Q: The target is fungal prefoldin subunit 6.

Target sequence: MSLEARLQAASADFQKLQAELADAVEARQRLDAQLSENELVRKEFAVLTPKNVVYKMIGPVLVKQEQAEATANVAKRLEFIRSEIKRMEAHLQSVSEKSEKKKQEVRPRVPASRVARPTADRCARS

Starting minibinder: SEADEILRALRAGEKPLKIPPSMPKEEREYLFEEIEKILGGNVKAFAFEDENGWIHLFIQYEKESQ

Computed backbone of the complex, before any changes:
């Protein structure tokens, strides 16, 4: 494989990894939004007194719900969202590491090295 | 109306939605029907009534695509 063909293949792979990273970032942002929404509910439930009445909306109807049950449901939801965020962060790290390795394959081979002196060969190893 | 203002806030993504105790029952029922229409059948919502009678509605999305 010629040098030009190898650089083009590496560039295509790098672009694919960048797209995957962007998708993962967007998925992570959606989970953050879900977390924020459920954190707001948790915060409001935390300041409730026994006098407060809590409802669950079923269709267009509010149905009374025990505070302990409502609080437990929100906590369970938050635990799930947080575990999904942890998995997404691990995924982001994996894709980011692959992207960085591929980025080094597409860097121009310049005698003026990616180190202080011309040692660009180390930066372009693949 | 107050219901229409709350529906506007929902569409703008404001949370929580606060429903005044002065809202007539019929208007409140209309409001919740419209909320369900906007959010679809997979949406869960919780509410509590504070000491002043205000209903604080929190929408906990279950939608897979949003």
């Amino acid at each position: 494989m010629s040098l030009e063909a190898r650089l083009q293949a590496a560039s295509a792979d790098f672009q694919k990894l960048q797209a995957e990273l962007a998708d993962a970032v967007e998925a992570r942002q959606r989970l953050d939004a879900q977390l924020s929404e459920n954190e707001l509910v948790r915060k409001e439930f935390a300041v409730l007194t026994p006098k407060n009445v809590v409802y669950k909306m079923i269709g267009p109807v509010l149905v009374k719900q025990e505070q302990a049950e409502a609080t437990a449901n929100v906590a369970k939801r938050l635990e799930f969202i947080r575990s999904e965020i942890k998995r997404m962060e691990a995924h982001l790290q994996s894709v980011s590491e692959k992207s960085e390795k591929k980025k080094q394959e597409v860097r121009p081979r310049v005698p003026a090295s990616r180190v202080a002196r011309p040692t660009a060969d180390r930066c372009a190893r693949s | 109306s107050e219901a229409d203002e709350i529906l506007r806030a929902l569409r703008a993504g404001e949370k929580p939605l606060k429903i005044p105790p002065s809202m007539p029952k019929e208007e409140r029922e209309y409001l919740f029907e419209e909320i369900e229409k906007i959010l679809g059948g997979n949406v869960k919502a919780f509410a509590f009534e504070d000491e002043n009678g205000w209903i604080h509605l929190f929408i906990q999305y279950e939608k897979e695509s949003q």

A: All structures and binding effects here are predictions from modelled interfaces, not measurements.

Q: Binder Phe58, on strand 3, rests against target Leu40, Val41 and Glu44. What is your verdict on Phe58Trp: a help, a hindrance, or neither?

A: Neither, by prediction, so the parent sequence stays. Tryptophan covers the same residues, while binder Gln60 slips off target Arg77. The larger ring seems to fit without adding anything.

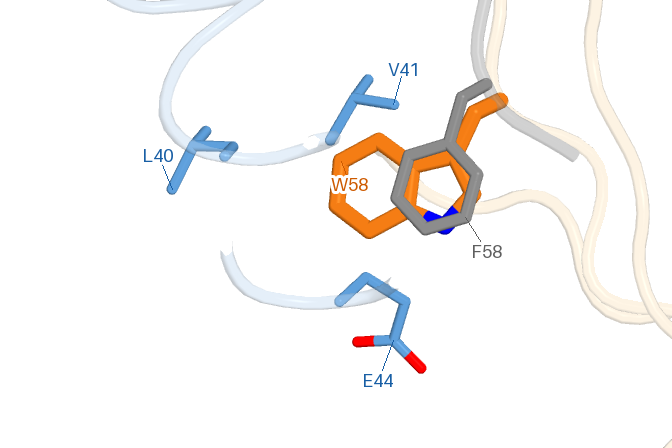
Phe58Trp, with the old side chain in gray, the new one in orange, and target Leu40, Val41 and Glu44 in blue. Only one of the repeated predictions is pictured each time, with dashes for its possible hydrogen bonds; the discussion ignores those that don't recur across predictions.

Q: Binder Ala47, on strand 2, shares a backbone hydrogen bond with target Tyr55 and nestles against Tyr55 and Leu62. With Ala47Leu, does the binder hold on any differently?

A: Yes, it is predicted to lose hold, and alanine stays. The candidate has no reliable placement on the target. Leucine may be too bulky where the strands pair.

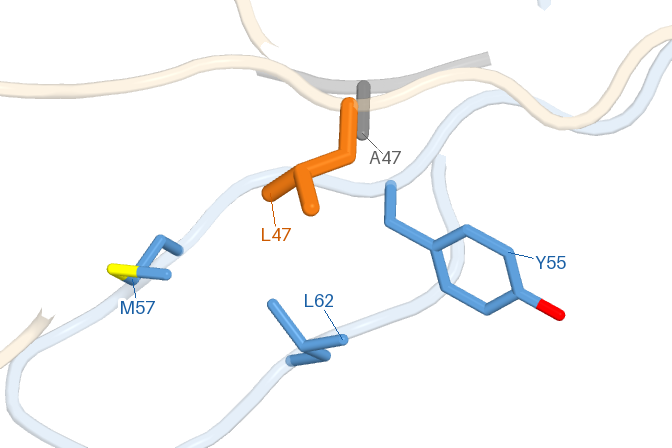
Ala47Leu beside target Tyr55, Met57 and Leu62.

Q: Ala47Val replaces that same methyl group next to target Tyr55 and Leu62. Tighter, looser, or the same binding?

A: Looser, as modelled, so it is dropped. Again the bound arrangement is uncertain. Valine usually suits strands, which suggests the trouble is lack of room.

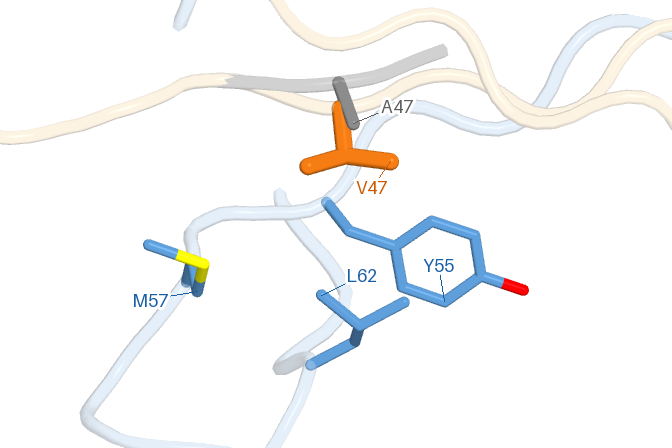
Ala47Val with target Tyr55, Met57 and Leu62.

Q: Were the binder to carry Ala47Gly, removing the methyl that meets target Tyr55 and Leu62, how would it fare?

A: Likely on par with the parent sequence, which is kept. Glycine preserves the backbone bond to Tyr55 but loses the packing, and binder Gln60 leaves target Arg77. Strand pairing appears to matter more here than the methyl does.

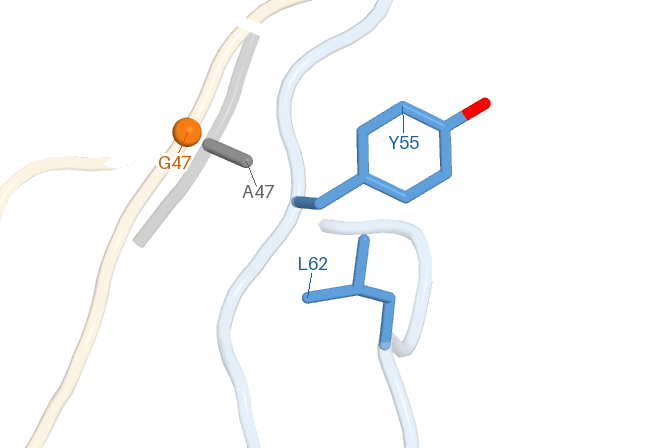
Ala47Gly near target Tyr55 and Leu62.

Q: Binder Gln60, on strand 3, hydrogen-bonds to target Asn38 and leans on Arg77. Is Gln60Gly a help, a hindrance, or neither?

A: Neither, really, in the predictions, and glutamine remains. Glycine only grazes target Glu37, and binder Tyr61 loses its backbone hydrogen bond to target Arg77. Those contacts seem dispensable in this parent sequence.

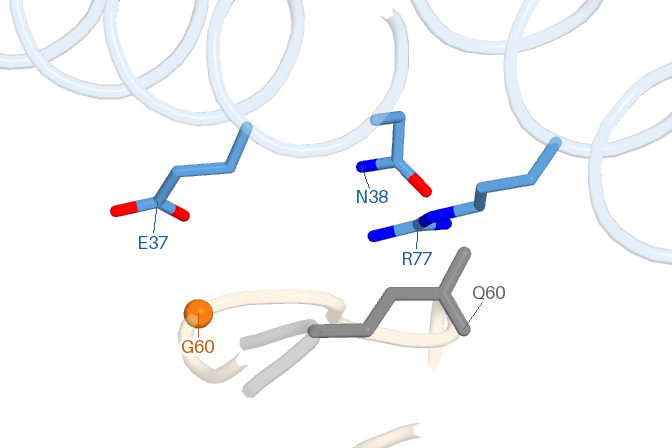
Gln60Gly with target Glu37, Asn38 and Arg77.

Q: On binder strand 3, Ile55 touches target Leu62, and Phe58 covers target Leu40, Val41 and Glu44. If we swap in Ile55Val and Phe58Ile, does the hold change?

A: Yes, the computed hold weakens, so neither is kept. No dependable complex emerges. Both side chains shrink, perhaps leaving hydrophobic surface poorly covered, but their effects cannot be separated.

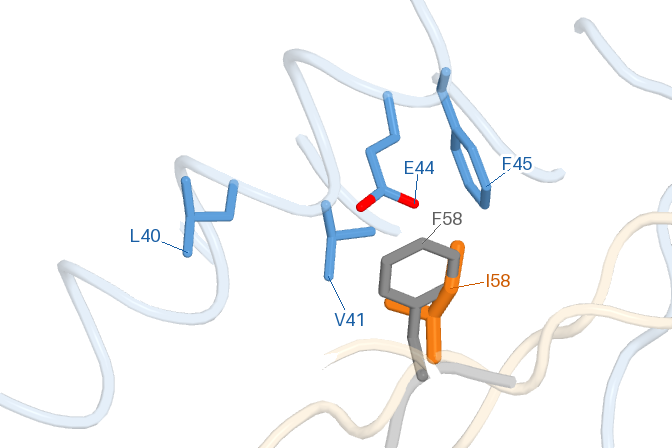
Phe58Ile beside target Leu40, Val41, Glu44 and Phe45.

Q: Binder Glu36, on helix 2, lies against target Gly59, while binder Leu57, on strand 3, just brushes target Met57 and Leu62. Glu36Lys with Leu57Tyr: tighter, looser, or the same?

A: Looser, by prediction, and the parent sequence stands. Where this candidate sits is unclear, so contacts offer no explanation. The charge reversal, the larger ring or both could be responsible.

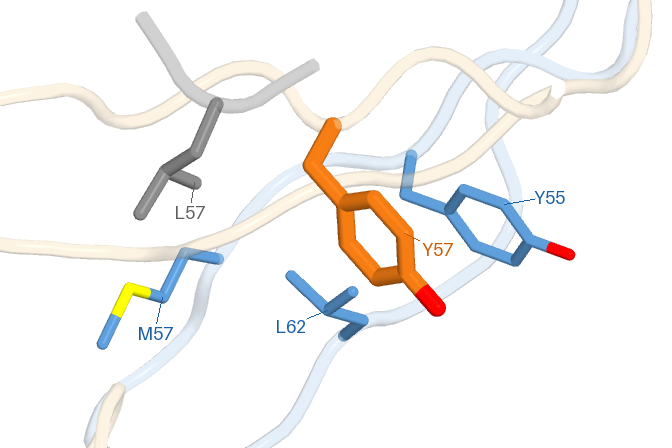
Leu57Tyr, laid onto the earlier design's pose, with target Tyr55, Met57 and Leu62.

Q: How would the binder fare with Ala47Thr, at the alanine tucked against target Tyr55 and Leu62?

A: Likely far worse than the parent sequence, so alanine stays. There is no trustworthy bound structure. Threonine branches like valine and adds a hydroxyl, so it may combine crowding with the cost of burying a polar group.

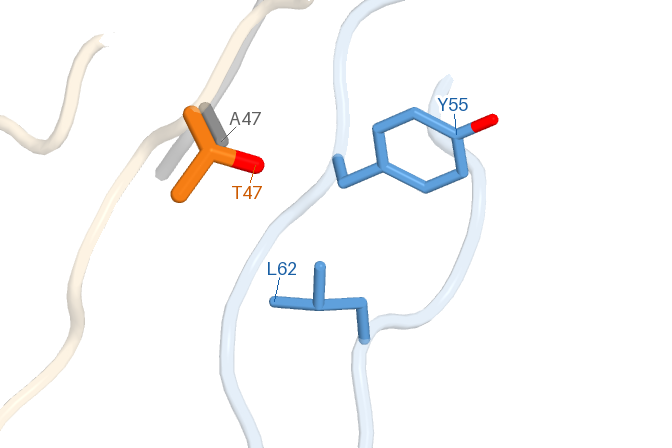
Ala47Thr next to target Tyr55 and Leu62.

Q: Binder Ile59, on strand 3, makes only glancing contact with target Glu37. Would Ile59Tyr help, hinder, or do neither?

A: It is predicted to help, and joins the parent sequence. Tyrosine also just skims Glu37, while binder Gln60 and Tyr61 lose their packing and backbone bond, respectively, with target Arg77. The contacts do not explain the gain.

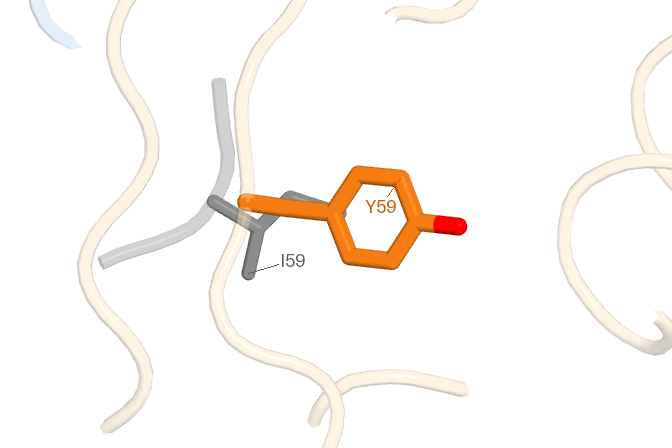
Ile59Tyr, with no target residue close enough to be drawn.

Q: If Tyr59Asp replaces that tyrosine at the fringe of target Glu37, does the binder hold on differently?

A: Yes, it is expected to lose hold, so tyrosine stays. Aspartate puts a negative charge near Glu37. Binder Tyr61 picks up target Gln34, but binder Glu49 loses its backbone hydrogen bond to target Asn52. Repulsion is a plausible cause, as is aspartate's poor fit to strands.

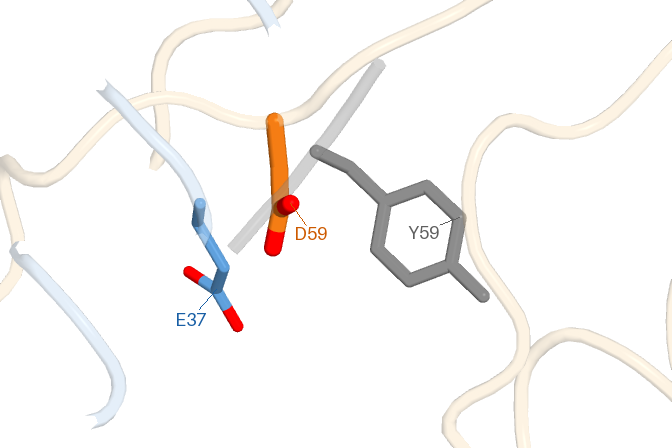
Tyr59Asp with target Glu37.

Q: Binder Ser65, in the terminal loop, has no lasting contact with the target. Your verdict on Ser65Asn: tighter, looser, or the same?

A: The same, as computed, and serine is retained. Asparagine finds no steady partner either, which probably explains the indifference.

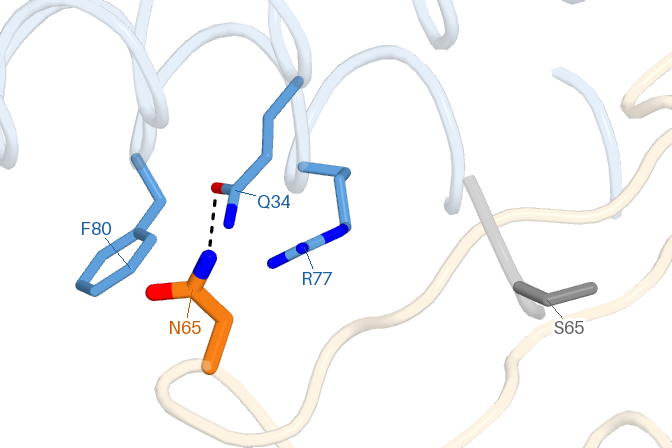
Ser65Asn, with the old binder laid onto the new pose, and target Gln34, Arg77 and Phe80.

Q: Binder Glu62, also in a loop, likewise lacks a stable target contact. How would a candidate carrying Glu62Asp fare?

A: Likely level with the parent sequence, which is unchanged. Aspartate keeps the charge and only just reaches target Arg30, apparently too lightly to matter.

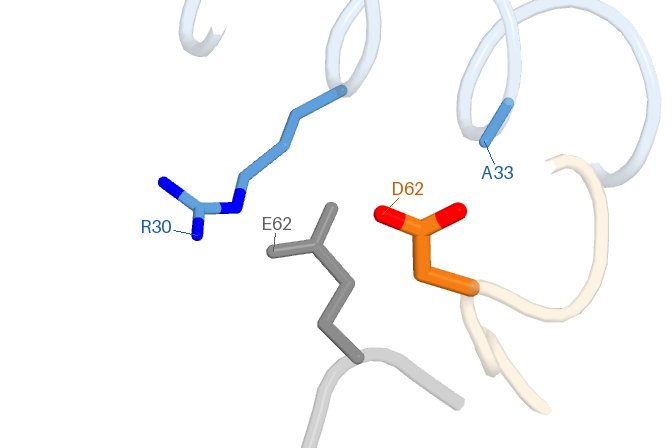
Glu62Asp, with the old binder laid onto the new pose, and target Arg30 and Ala33.

Q: In the current parent sequence, Phe46 on strand 2 merely brushes target Phe45, Tyr55 and Gln65. Is Phe46Val a help, a hindrance, or neither?

A: A predicted help, and it is carried forward. Valine settles against target Val41, Phe45 and Lys56, though binder Ala47 loses touch with target Leu62. A compact, strand-favoring side chain seems to fit between the target's helix and strand better than the ring does.

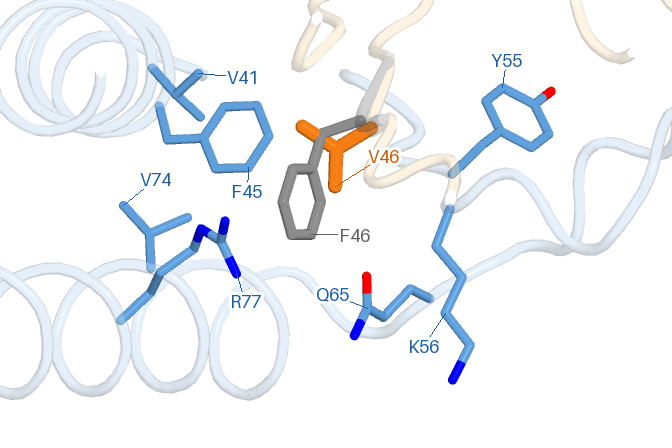
Phe46Val among target residues including Val41, Phe45, Tyr55 and Lys56.

Q: Binder Lys15, in a loop, lies against target Glu37 and forms a salt bridge with it. Binder Phe48, on strand 2, contacts target Leu48 and Val54. With Lys15Gln and Phe48Tyr, is the hold any different?

A: Yes, it holds on better in the predictions, and both enter the parent sequence. Gln15 rests on target Leu40. Tyr48 keeps the ring's contacts, adds target Phe45 and hydrogen-bonds to target Glu44. Binder Tyr61 gains a backbone hydrogen bond to target Glu37.

Meanwhile, binder Ala47 and Ile55 lose their packing against target Tyr55 and Leu62, respectively, and binder Gln60 loses its hydrogen bond to target Asn38. A hydroxyl meeting a carboxylate beside a hydrophobic patch could explain the gain, but neither substitution can be credited alone.

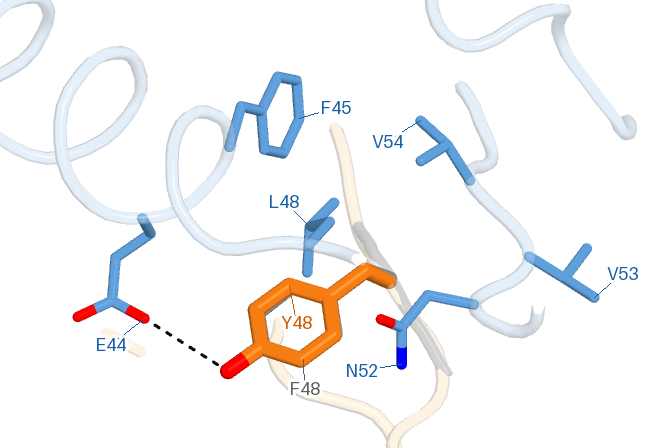
Phe48Tyr with target residues including Glu44, Phe45, Leu48 and Val54.

Q: Binder Gln60 now sits against target Asn38 and Val41. Gln60Ala: tighter, looser, or the same?

A: Looser, as modelled, so glutamine stays. Alanine touches target Glu37 instead and is probably too short to cover the old patch. Since glycine is tolerated in the starting sequence, glutamine's value seems to depend on its surroundings, which now include Val41.

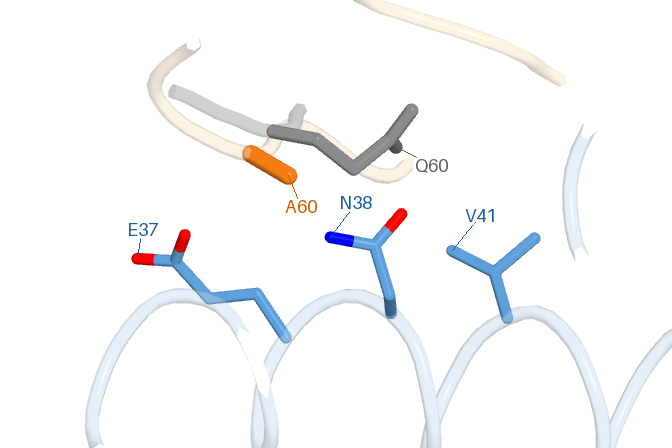
Gln60Ala beside target Glu37, Asn38 and Val41.

Q: Binder Ser65 still has no steady partner on the target. Were this parent sequence to carry Ser65Asn, how would it fare?

A: Likely about the same, so it is not adopted. Asparagine makes no persistent contact, and although binder Ala47 regains its packing against target Tyr55, no benefit is evident.

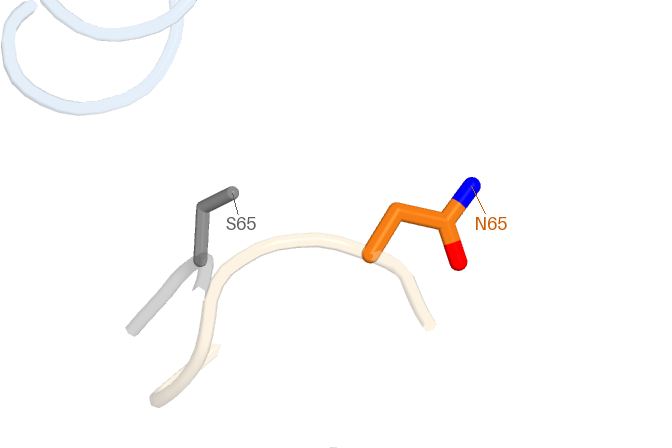
Ser65Asn, with the old binder laid onto the new pose and no target residue near enough to be drawn.

Q: Binder Glu36 lies along target Gly59 and Pro60. Binder Tyr48 hydrogen-bonds to target Glu44 and touches target Phe45, Leu48 and Val54. Is Glu36Ala with Tyr48Phe a help, a hindrance, or neither?

A: A hindrance, by prediction, and both are discarded. Ala36 keeps the same neighbors, but Phe48 loses Glu44 and Phe45. Binder Tyr61 loses its backbone bond to target Glu37, while binder Leu57 gains contact with target Met57. This fits a useful role for the tyrosine hydroxyl, though Glu36Ala may contribute.

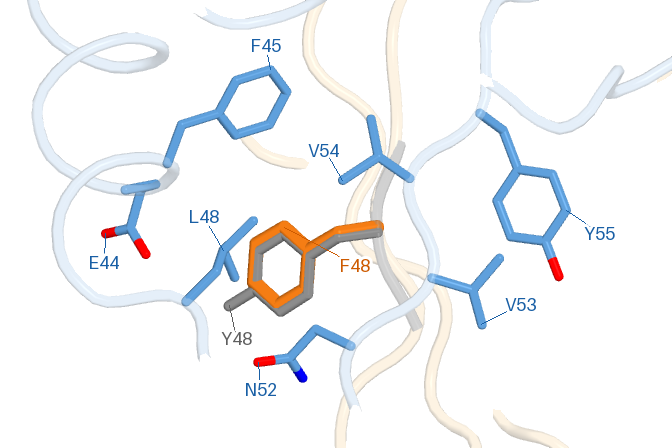
Tyr48Phe with target residues including Glu44, Phe45, Leu48 and Val54.

Q: Which design comes out best overall?

A: The one carrying Lys15Gln, Phe46Val, Phe48Tyr and Ile59Tyr. It is predicted to bind far better than the start, with a confidently modelled interface.

Its sequence: SEADEILRALRAGEQPLKIPPSMPKEEREYLFEEIEKILGGNVKAVAYEDENGWIHLFYQYEKESQ

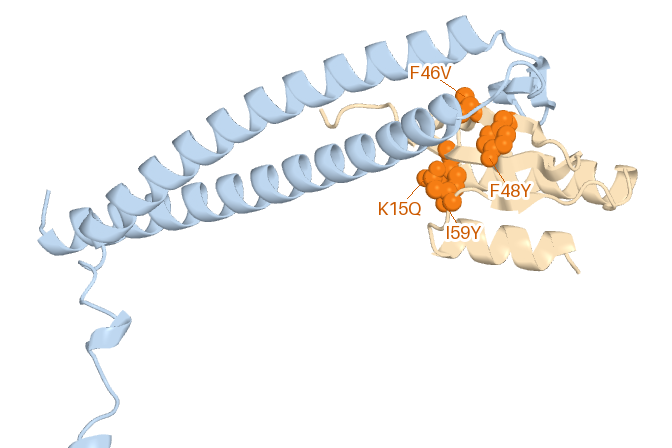
The whole final complex, with the target pale blue, the binder pale orange and side chains that differ from the start as orange spheres.

Q: What does this target want from a binder?

A: The predictions favor a strand that pairs with the target's own, with binder Ala45, Ala47 and Glu49 bonding backbone to backbone with target Met57, Tyr55 and Val53. Along that binder strand, they favor a tiny side chain at 47, a compact hydrophobic one at 46, and probably tyrosine at 48 to reach target Glu44.

On one flank, binder Phe32, Glu33, Ile35 and Glu36 cover the target patch of Met57, Gly59, Pro60 and Leu62. On the other, the target helix appears to suit an aromatic ring at binder position 58 and, in the final setting, glutamine's reach at 60. Tyrosine is favored at 59 for unclear reasons, and the salt bridge from 15 can be given up, at least alongside Tyr48.

The predictions argue against anything larger than alanine at binder position 47, against aspartate at 59 near target Glu37, and against shrinking 55 and 58 together. Conservative substitutions at 62 and 65 make little computed difference.